The target was DFP79_2737, a UPF0102 family protein from Marinomonas, and the binder was a helical minibinder of 89 residues.

Target sequence: MLKLLSSFKEKKHSNKRIKSGDQAEHFAAVFLERSGLRVIGRNFHSRYGEIDIICMEGDVVVFVEVKFRKNHSRGKAIESITPSKLNKILLTAQFWIKKHKHEHSPIRFDAVTFDQTIDENSLNWFKAII

Starting design: FEPLTEEEIRQIREVMRELYGLDFGEEEAREIVEEAYRRADRDLKERLDALAGDDSPGARQAKELLRTYAGARAVFVALAVMRERAARR

Co-folded model of the target and the binder:
């Protein structure tokens, strides 16, 4: 499995810092797989933006945005997903759809949010947010 | 909810031309966007009606999110319609 090769990365060449956002995305991906979705992509980029997690639920392609908000003074994490950001993510999704030949697949957009901590108790999954 | 701006429509047309070679004229693009708004508005009303009578905090948040993101839903529908027309060749 590809992850077995990753066990050696502790040795020398891991120069990545793990940030709270990366921790939230990893936790969300694990949670989504436990929930029956198949994670098929992560961190897909276009000139318009990026998509955090891409899954299949049956024949439905599910694009997932992950948000973590540690501090309540800035509101809840779901409130940080703005209409203009969603438009950029939707444009980015078109590039993914074309690249992977999913032009005829049902499409869904979900959000996974964490408020204060990154754990299952703080996780909210908003299906079909748009 | 508010209609798509001219810039948003231009971006949608640009993406479709780049990915599929489709040159939607400005008038056709506006027709697609208008249909997308009608569908998004209908979907919004249906989703809100499904939550009618549910006053839980989760349901109130869901209703607010649906209203907030109705415009993004219109973009989503417009892109889907354009992809469908691309598939007809």
């Amino acid at each position: 499995m590809l992850k077995l090769l990753s066990s050696f990365k502790e040795k020398k060449h891991s120069n990545k810092r793990i940030k709270s956002g990366d921790q939230a995305e990893h936790f969300a991906a694990v949670f989504l797989e436990r929930s029956g979705l198949r994670v098929i992509g992560r961190n897909f980029h276009s000139r318009y933006g990026e998509i955090d997690i891409i899954c299949m639920e049956g024949d439905v392609v599910v694009f997932v945005e992950v948000k973590f908000r540690k501090n309540h003074s800035r509101g809840k994490a779901i409130e940080s997903i703005t209409p203009s950001k969603l438009n950029k993510i939707l444009l980015t999704a078109q590039f993914w759809i074309k690249k992977h030949k999913h032009e005829h697949s049902p499409i869904r957009f979900d959000a996974v949010t964490f408020d204060q901590t990154i754990d299952e108790n703080s996780l909210n999954w908003f299906k079909a947010i748009i | 909810f508010e209609p798509l701006t001219e810039e948003e429509i231009r971006q949608i047309r640009e993406v479709m031309r780049e990915l599929y070679g489709l040159d939607f004229g400005e008038e056709e693009a506006r027709e697609i966007v208008e249909e997308a708004y009608r569908r998004a508005d209908r979907d919004l009303k249906e989703r809100l009606d499904a939550l009618a009578g549910d006053d839980s905090p989760g349901a109130r948040q869901a209703k607010e999110l649906l209203r907030t993101y109705a415009g993004a839903r219109a973009v989503f529908v417009a892109l889907a319609v354009m992809r469908e027309r691309a598939a007809r060749r």

The site centered on a helical stretch of the target carrying P83, L86, N87, L90, L91, Q94, F95 and K98, bordered by R47 and Y48 and by the C-terminal residues F126 to I130. The binder met it mainly with helices 1 and 3. All structures and binding changes described here came from computational prediction, not from measurement.

## Trial 1

I12→R/L19→V/F76→L gave a large predicted loss. In helix 1, R12 only grazed the target, as isoleucine had, and V19 kept leucine's contacts with target Q94, F95 and K98. In helix 3, L76 still met target L90 but no longer reached I107. Smaller side chains may have loosened the packing, though no substitution could be singled out.

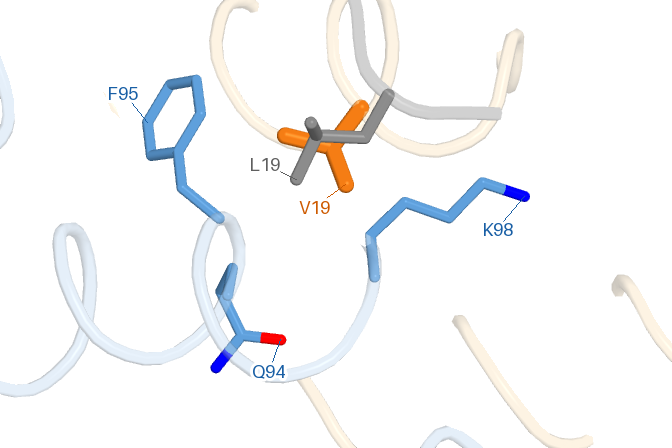
L19→V beside target Q94, F95 and K98, with the old side chain in gray, the new one in orange and target residues in blue. These views use one predicted model apiece and draw its polar contacts as dashes; some don't hold up in repeat predictions, and the text doesn't count them.

## Trial 2

E8→H/V15→W/F76→P was a far poorer predicted binder, and the model could not place it reliably. Originally, E8 had hydrogen-bonded to target N87 and V15 had nestled against target Y48, Q94 and F95. Tryptophan may have crowded that space, and proline, which lacks a backbone NH, may have disrupted helix 3.

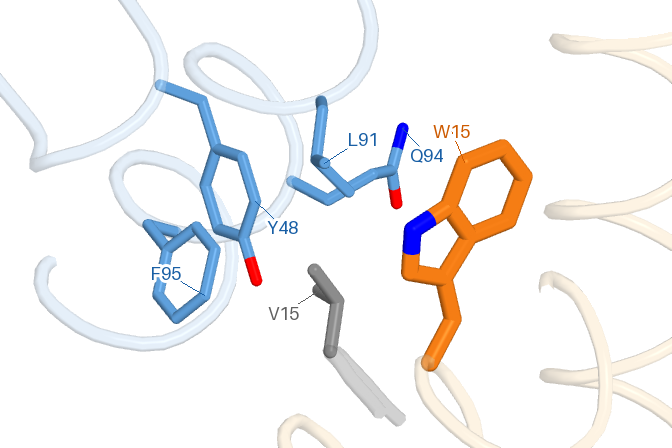
V15→W with target Y48, L91, Q94 and F95.

## Trial 3

A72→S/F76→Q, both in helix 3, produced a predicted gain. S72 kept alanine's packing on target L86 and added a hydrogen bond to N87. Q76 stayed on target L90 and exchanged I107 for F109 and I130. Serine's hydroxyl plausibly suited a spot where a polar group adjoins hydrophobic surface, but the two effects were not separated. This became the working design.

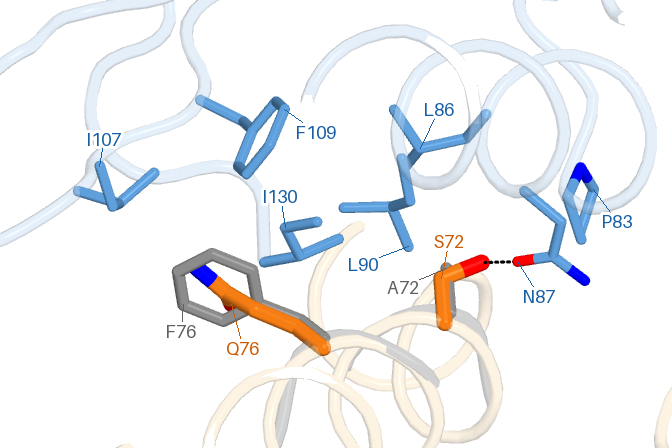
A72→S and F76→Q among target P83, L86, N87, L90, I107, F109 and I130.

## Trial 4

R47→E/R83→Q left predicted binding about the same. Binder R47, in helix 2, had hydrogen-bonded to the backbone of target A128, whereas glutamate made no lasting contact. At the end of helix 3, Q83 traded arginine's contacts with target Q94 and I97 for a hydrogen bond to the E103 backbone. Neither arginine seemed essential, and both substitutions were set aside.

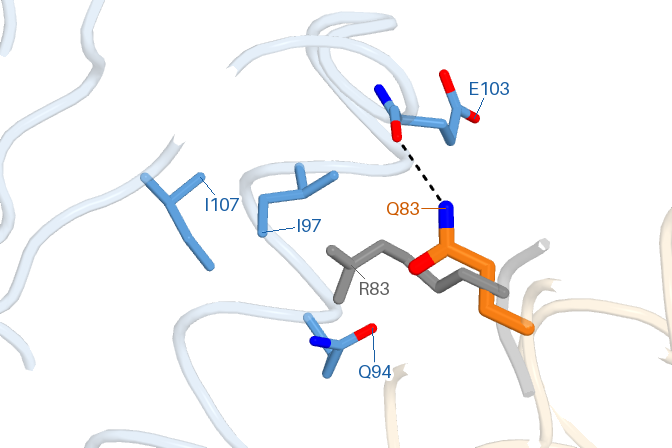
R83→Q near target Q94, I97, E103 and I107.

## Trial 5

The predicted effect of E8→D/L79→I was neutral. Either acid at binder position 8 only brushed target N87. In helix 3, the β-branched I79 kept target Q94 but lost leucine's packing on L90 and L91. A new hydrogen bond from binder S72 to the target P83 backbone may have compensated. The working design stayed as it was.

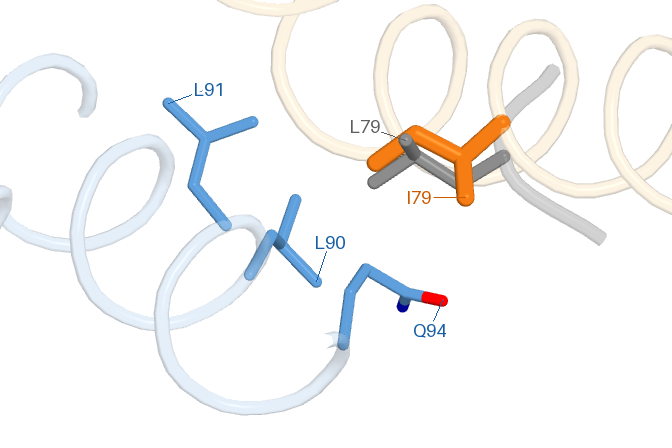
L79→I facing target L90, L91 and Q94.

## Trial 6

E18→R/L19→F/Y69→F was computed to be strongly unfavorable. In helix 1, E18 had formed a salt bridge with target R47, and arginine put a like charge there instead. F19 lost contact with target Q94. In helix 3, F69 remained well packed but lacked the hydroxyl that had bonded to the target I81 backbone. Repulsion was one plausible cause among several.

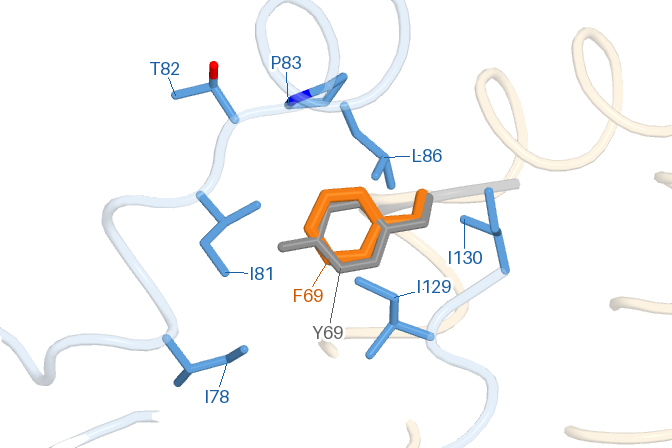
Y69→F among target I78, I81, T82, P83, L86, I129 and I130.

## Trial 7

Q11→E/Q76→Y/R83→K made no appreciable difference to predicted binding. In helix 1, E11 kept its packing on target Y48 and L91 and added a salt bridge to K88. Y76 gave up target I130, K83 retained the hydrogen bond to target Q94, and binder L79 slipped off target L90 and L91. Gains and losses may have cancelled, and nothing was carried forward.

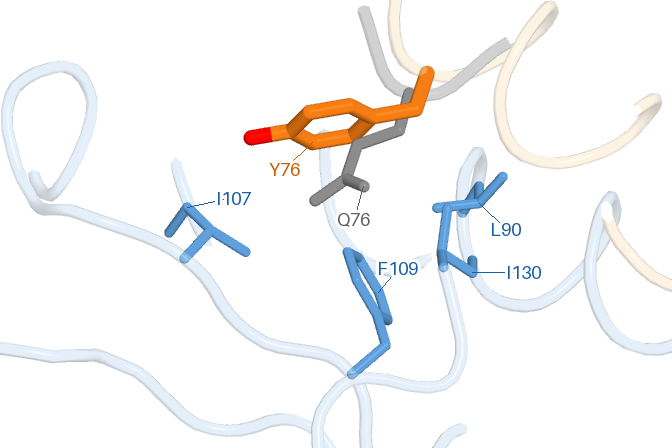
Q76→Y with target L90, I107, F109 and I130.

## Trial 8

S72→L/R73→M was expected to be a weaker binder. L72 spread across target P83, L86, N87 and L90 but could not make serine's hydrogen bond. Its neighbor M73 rested on target I130 as arginine had. Binder Q11 and L79 lost some packing, suggesting that extra bulk at position 72 disturbed the fit elsewhere.

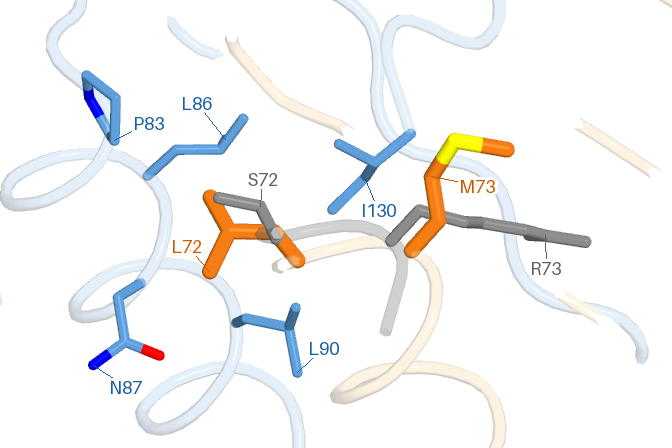
S72→L and R73→M against target P83, L86, N87, L90 and I130.

## Trial 9

E14→R/Y20→L, both in helix 1, had a negative predicted effect. E14 had lain loosely beside target R47 and Y48, and R14 made no stable contact, perhaps deterred by the positive charge. Y20 had packed on target K98 and E103, while the shorter leucine only skimmed K98. Either change could have accounted for the result.

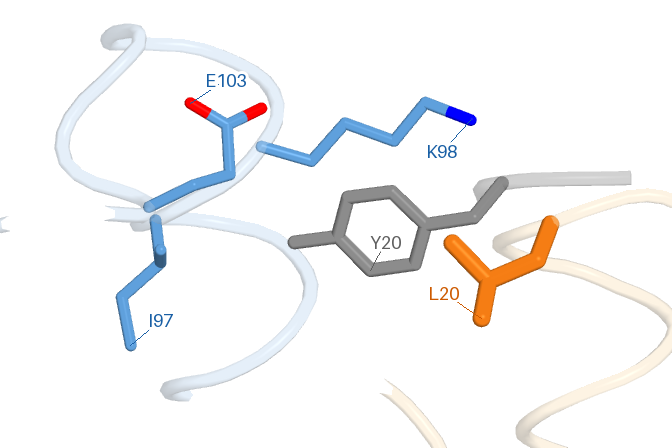
Y20→L near target I97, K98 and E103.

## Trial 10

E8→D/L19→W/R83→H brought a large predicted loss, and the binder shifted on the target. W19 left target Q94 and K98 to pack on Y48 and F95, hydrogen-bonding to Y48. D8 met target P83, and H83 lost arginine's bond to target Q94. Binder V15 and E18 both came off target F95, so the bulky indole may have displaced helix 1.

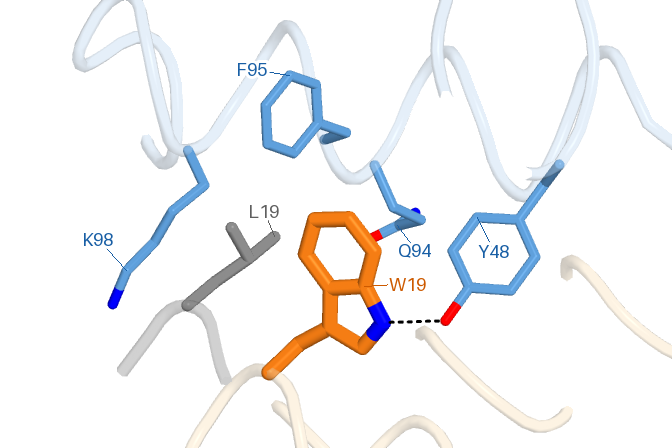
L19→W with target Y48, Q94, F95 and K98.

## Trial 11

F24→Y/L79→M/A80→Q was a better predicted binder. M79 covered target L90, L91 and Q94, just as leucine had. Position 24, in a loop, and position 80, in helix 3, had no sustained target contact before or after. Flexible methionine may have fitted more comfortably, but the contacts did not explain the gain. All three substitutions entered the working design.

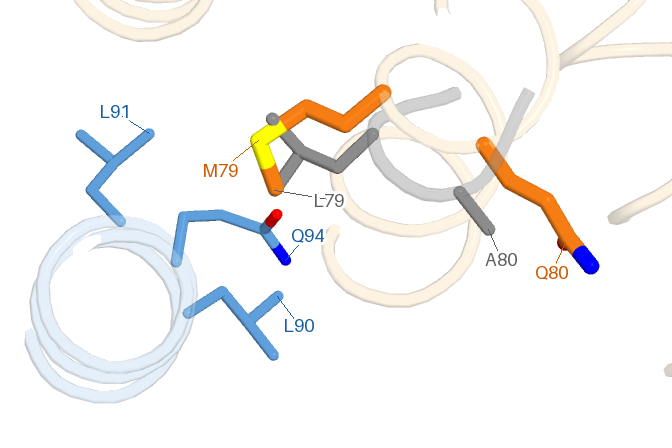
L79→M against target L90, L91 and Q94.

## Trial 12

Y69→F/A78→T was computed to be neutral. F69 lost the hydrogen bond to the target I81 backbone but kept packing on I81, P83, L86, I129 and I130, and added T82. Binder position 78, in helix 3, stayed out of contact. The ring therefore seemed to matter more than its hydroxyl. The working design retained Y69 and A78.

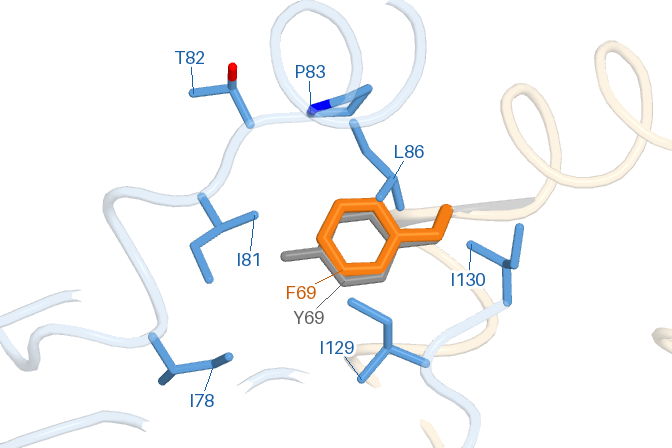
Y69→F surrounded by target I78, I81, T82, P83, L86, I129 and I130.

## Trial 13

With T5→S/R73→A, predicted binding was essentially unchanged. Binder position 5 lay in a loop away from the interface, and both arginine and alanine at position 73 made only glancing contact with target I130. The long side chain apparently contributed little. Neither substitution was kept.

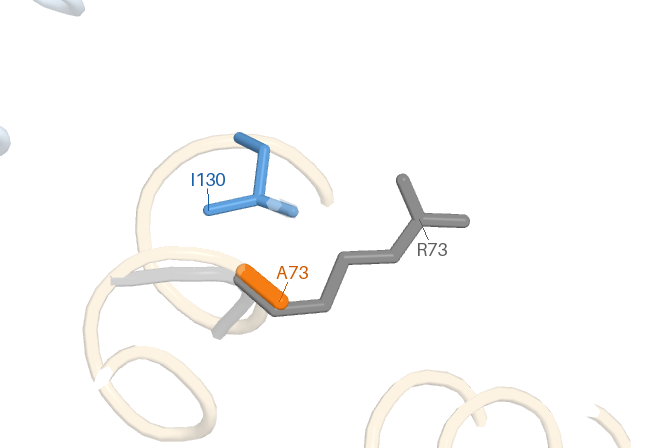
R73→A beside target I130.

## Trial 14

V33→A/G71→E gave neither a predicted gain nor a loss. Position 33, in helix 2, did not engage the target in either form. In helix 3, E71 reached just to target P83 and N87, where glycine had made no contact. There seemed to be room at this edge but little to gain from glutamate, and the working design stood.

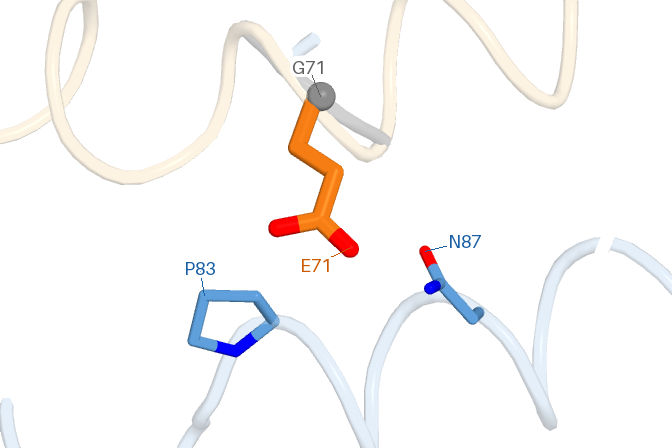
G71→E near target P83 and N87.

## Trial 15

L19→F/Y69→F was expected to be a much weaker binder. F69 again kept its packing without the hydrogen bond. F19 lost target Q94, although its backbone bonded to K98, while binder E18 came off target F95 and binder Y20 off target K98. Since Y69→F had been tolerated in trial 12, position 19 was the likelier cause. With the valine and tryptophan variants, this suggested a site matched to leucine's shape.

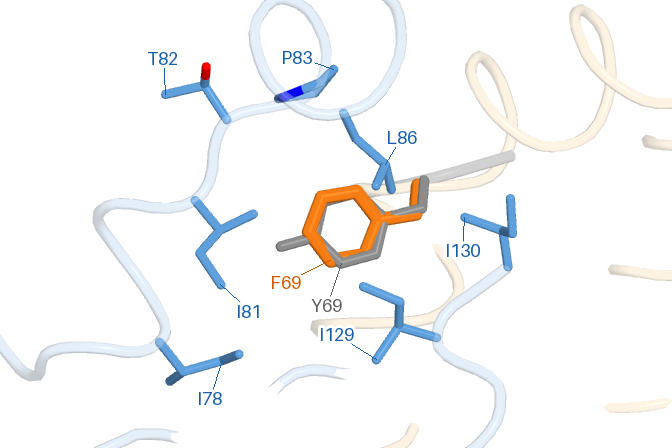
Y69→F with target I78, I81, T82, P83, L86, I129 and I130.

## Trial 16

S72→L/M79→Y was computed to be unfavorable. Y79 touched the same target residues as methionine, while L72 again replaced the hydrogen bond to target N87 with broader packing. Binder E8 lost its bond to target N87, and binder Q11 and E14 lost target Y48. As in trial 8, bulk on helix 3 may have unseated helix 1, though tyrosine could have shared the blame.

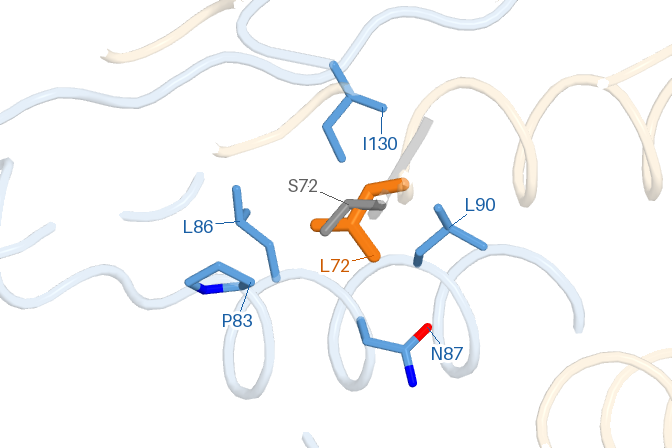
S72→L among target P83, L86, N87, L90 and I130.

## Trial 17

The predicted effect of L65→P/Y69→R/Q76→H, all in helix 3, was strongly negative. P65 lost leucine's packing on target I78 and F126. R69 hydrogen-bonded to the backbone of target I78 and I81 but kept only L86 of tyrosine's packing partners, and H76 moved from target I130 to L90. Lost hydrophobic cover and a helical proline were both plausible causes.

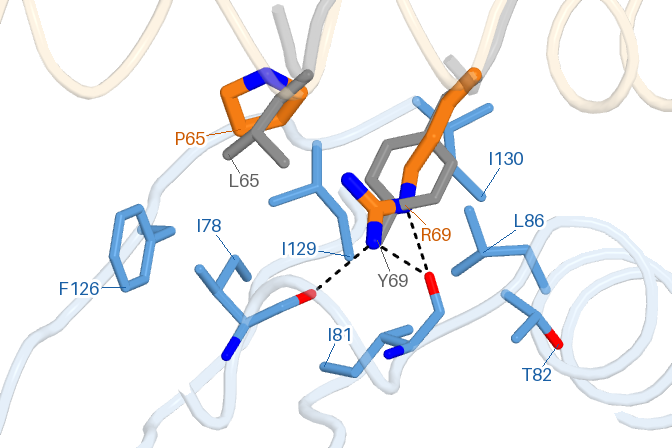
Y69→R and L65→P with target I78, I81, T82, L86, F126, I129 and I130.

## Trial 18

Q76→Y/R83→K was an equivalent predicted binder. Y76 kept target I130 and added F109, while K83 hydrogen-bonded to target Q94 in place of arginine's contacts with E103. As in trial 7, both positions appeared to tolerate these alternatives, which were not adopted.

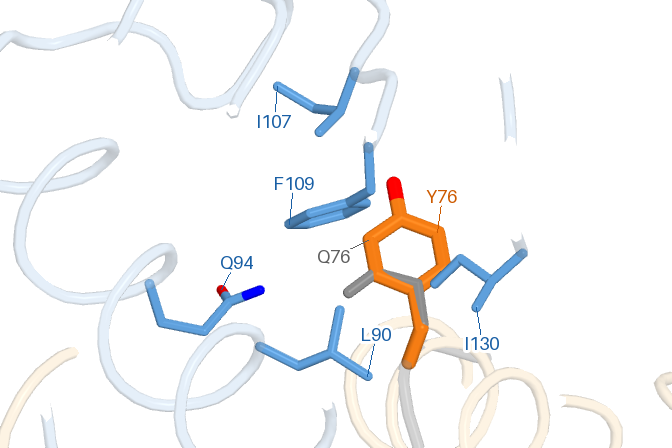
Q76→Y beside target L90, Q94, I107, F109 and I130.

## The final design

The best design was that of trial 11, carrying F24→Y/A72→S/F76→Q/L79→M/A80→Q. It was a far better predicted binder than the start, with a confidently modelled interface.

Final sequence: FEPLTEEEIRQIREVMRELYGLDYGEEEAREIVEEAYRRADRDLKERLDALAGDDSPGARQAKELLRTYAGSRAVQVAMQVMRERAARR

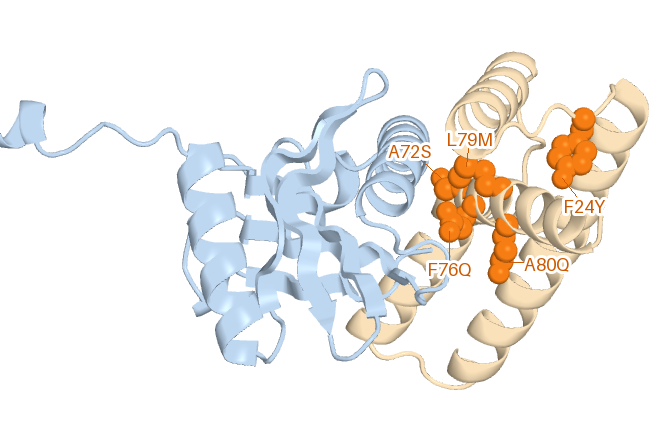
The final complex, with the target in pale blue, the binder in pale orange and the side chains that differ from the start as orange spheres.

## What the target wants

Because substitutions were always tested in groups, these preferences were inferences. On binder helix 1, the predictions favored compact V15 and, most consistently, L19 against target Q94 and F95. They also favored retaining acidic E14 and E18 near target Y48 and R47, and aromatic Y20 against target K98 and E103.

On helix 3, they favored L65 on target I78 and F126, an aromatic ring at 69 against target P83, L86 and I129, a small polar serine at 72 beside target N87, and methionine at 79 over target L90 and L91. Glutamine or tyrosine served at binder position 76, and binder positions 47, 73 and 83 appeared forgiving.

The predictions disfavored variants with proline in helix 3, positive charge facing target R47, bulky side chains at binder positions 15 or 72, or replacements for L19. Additional contacts alone did not ensure a predicted gain, particularly when they came at the expense of the neighboring fit.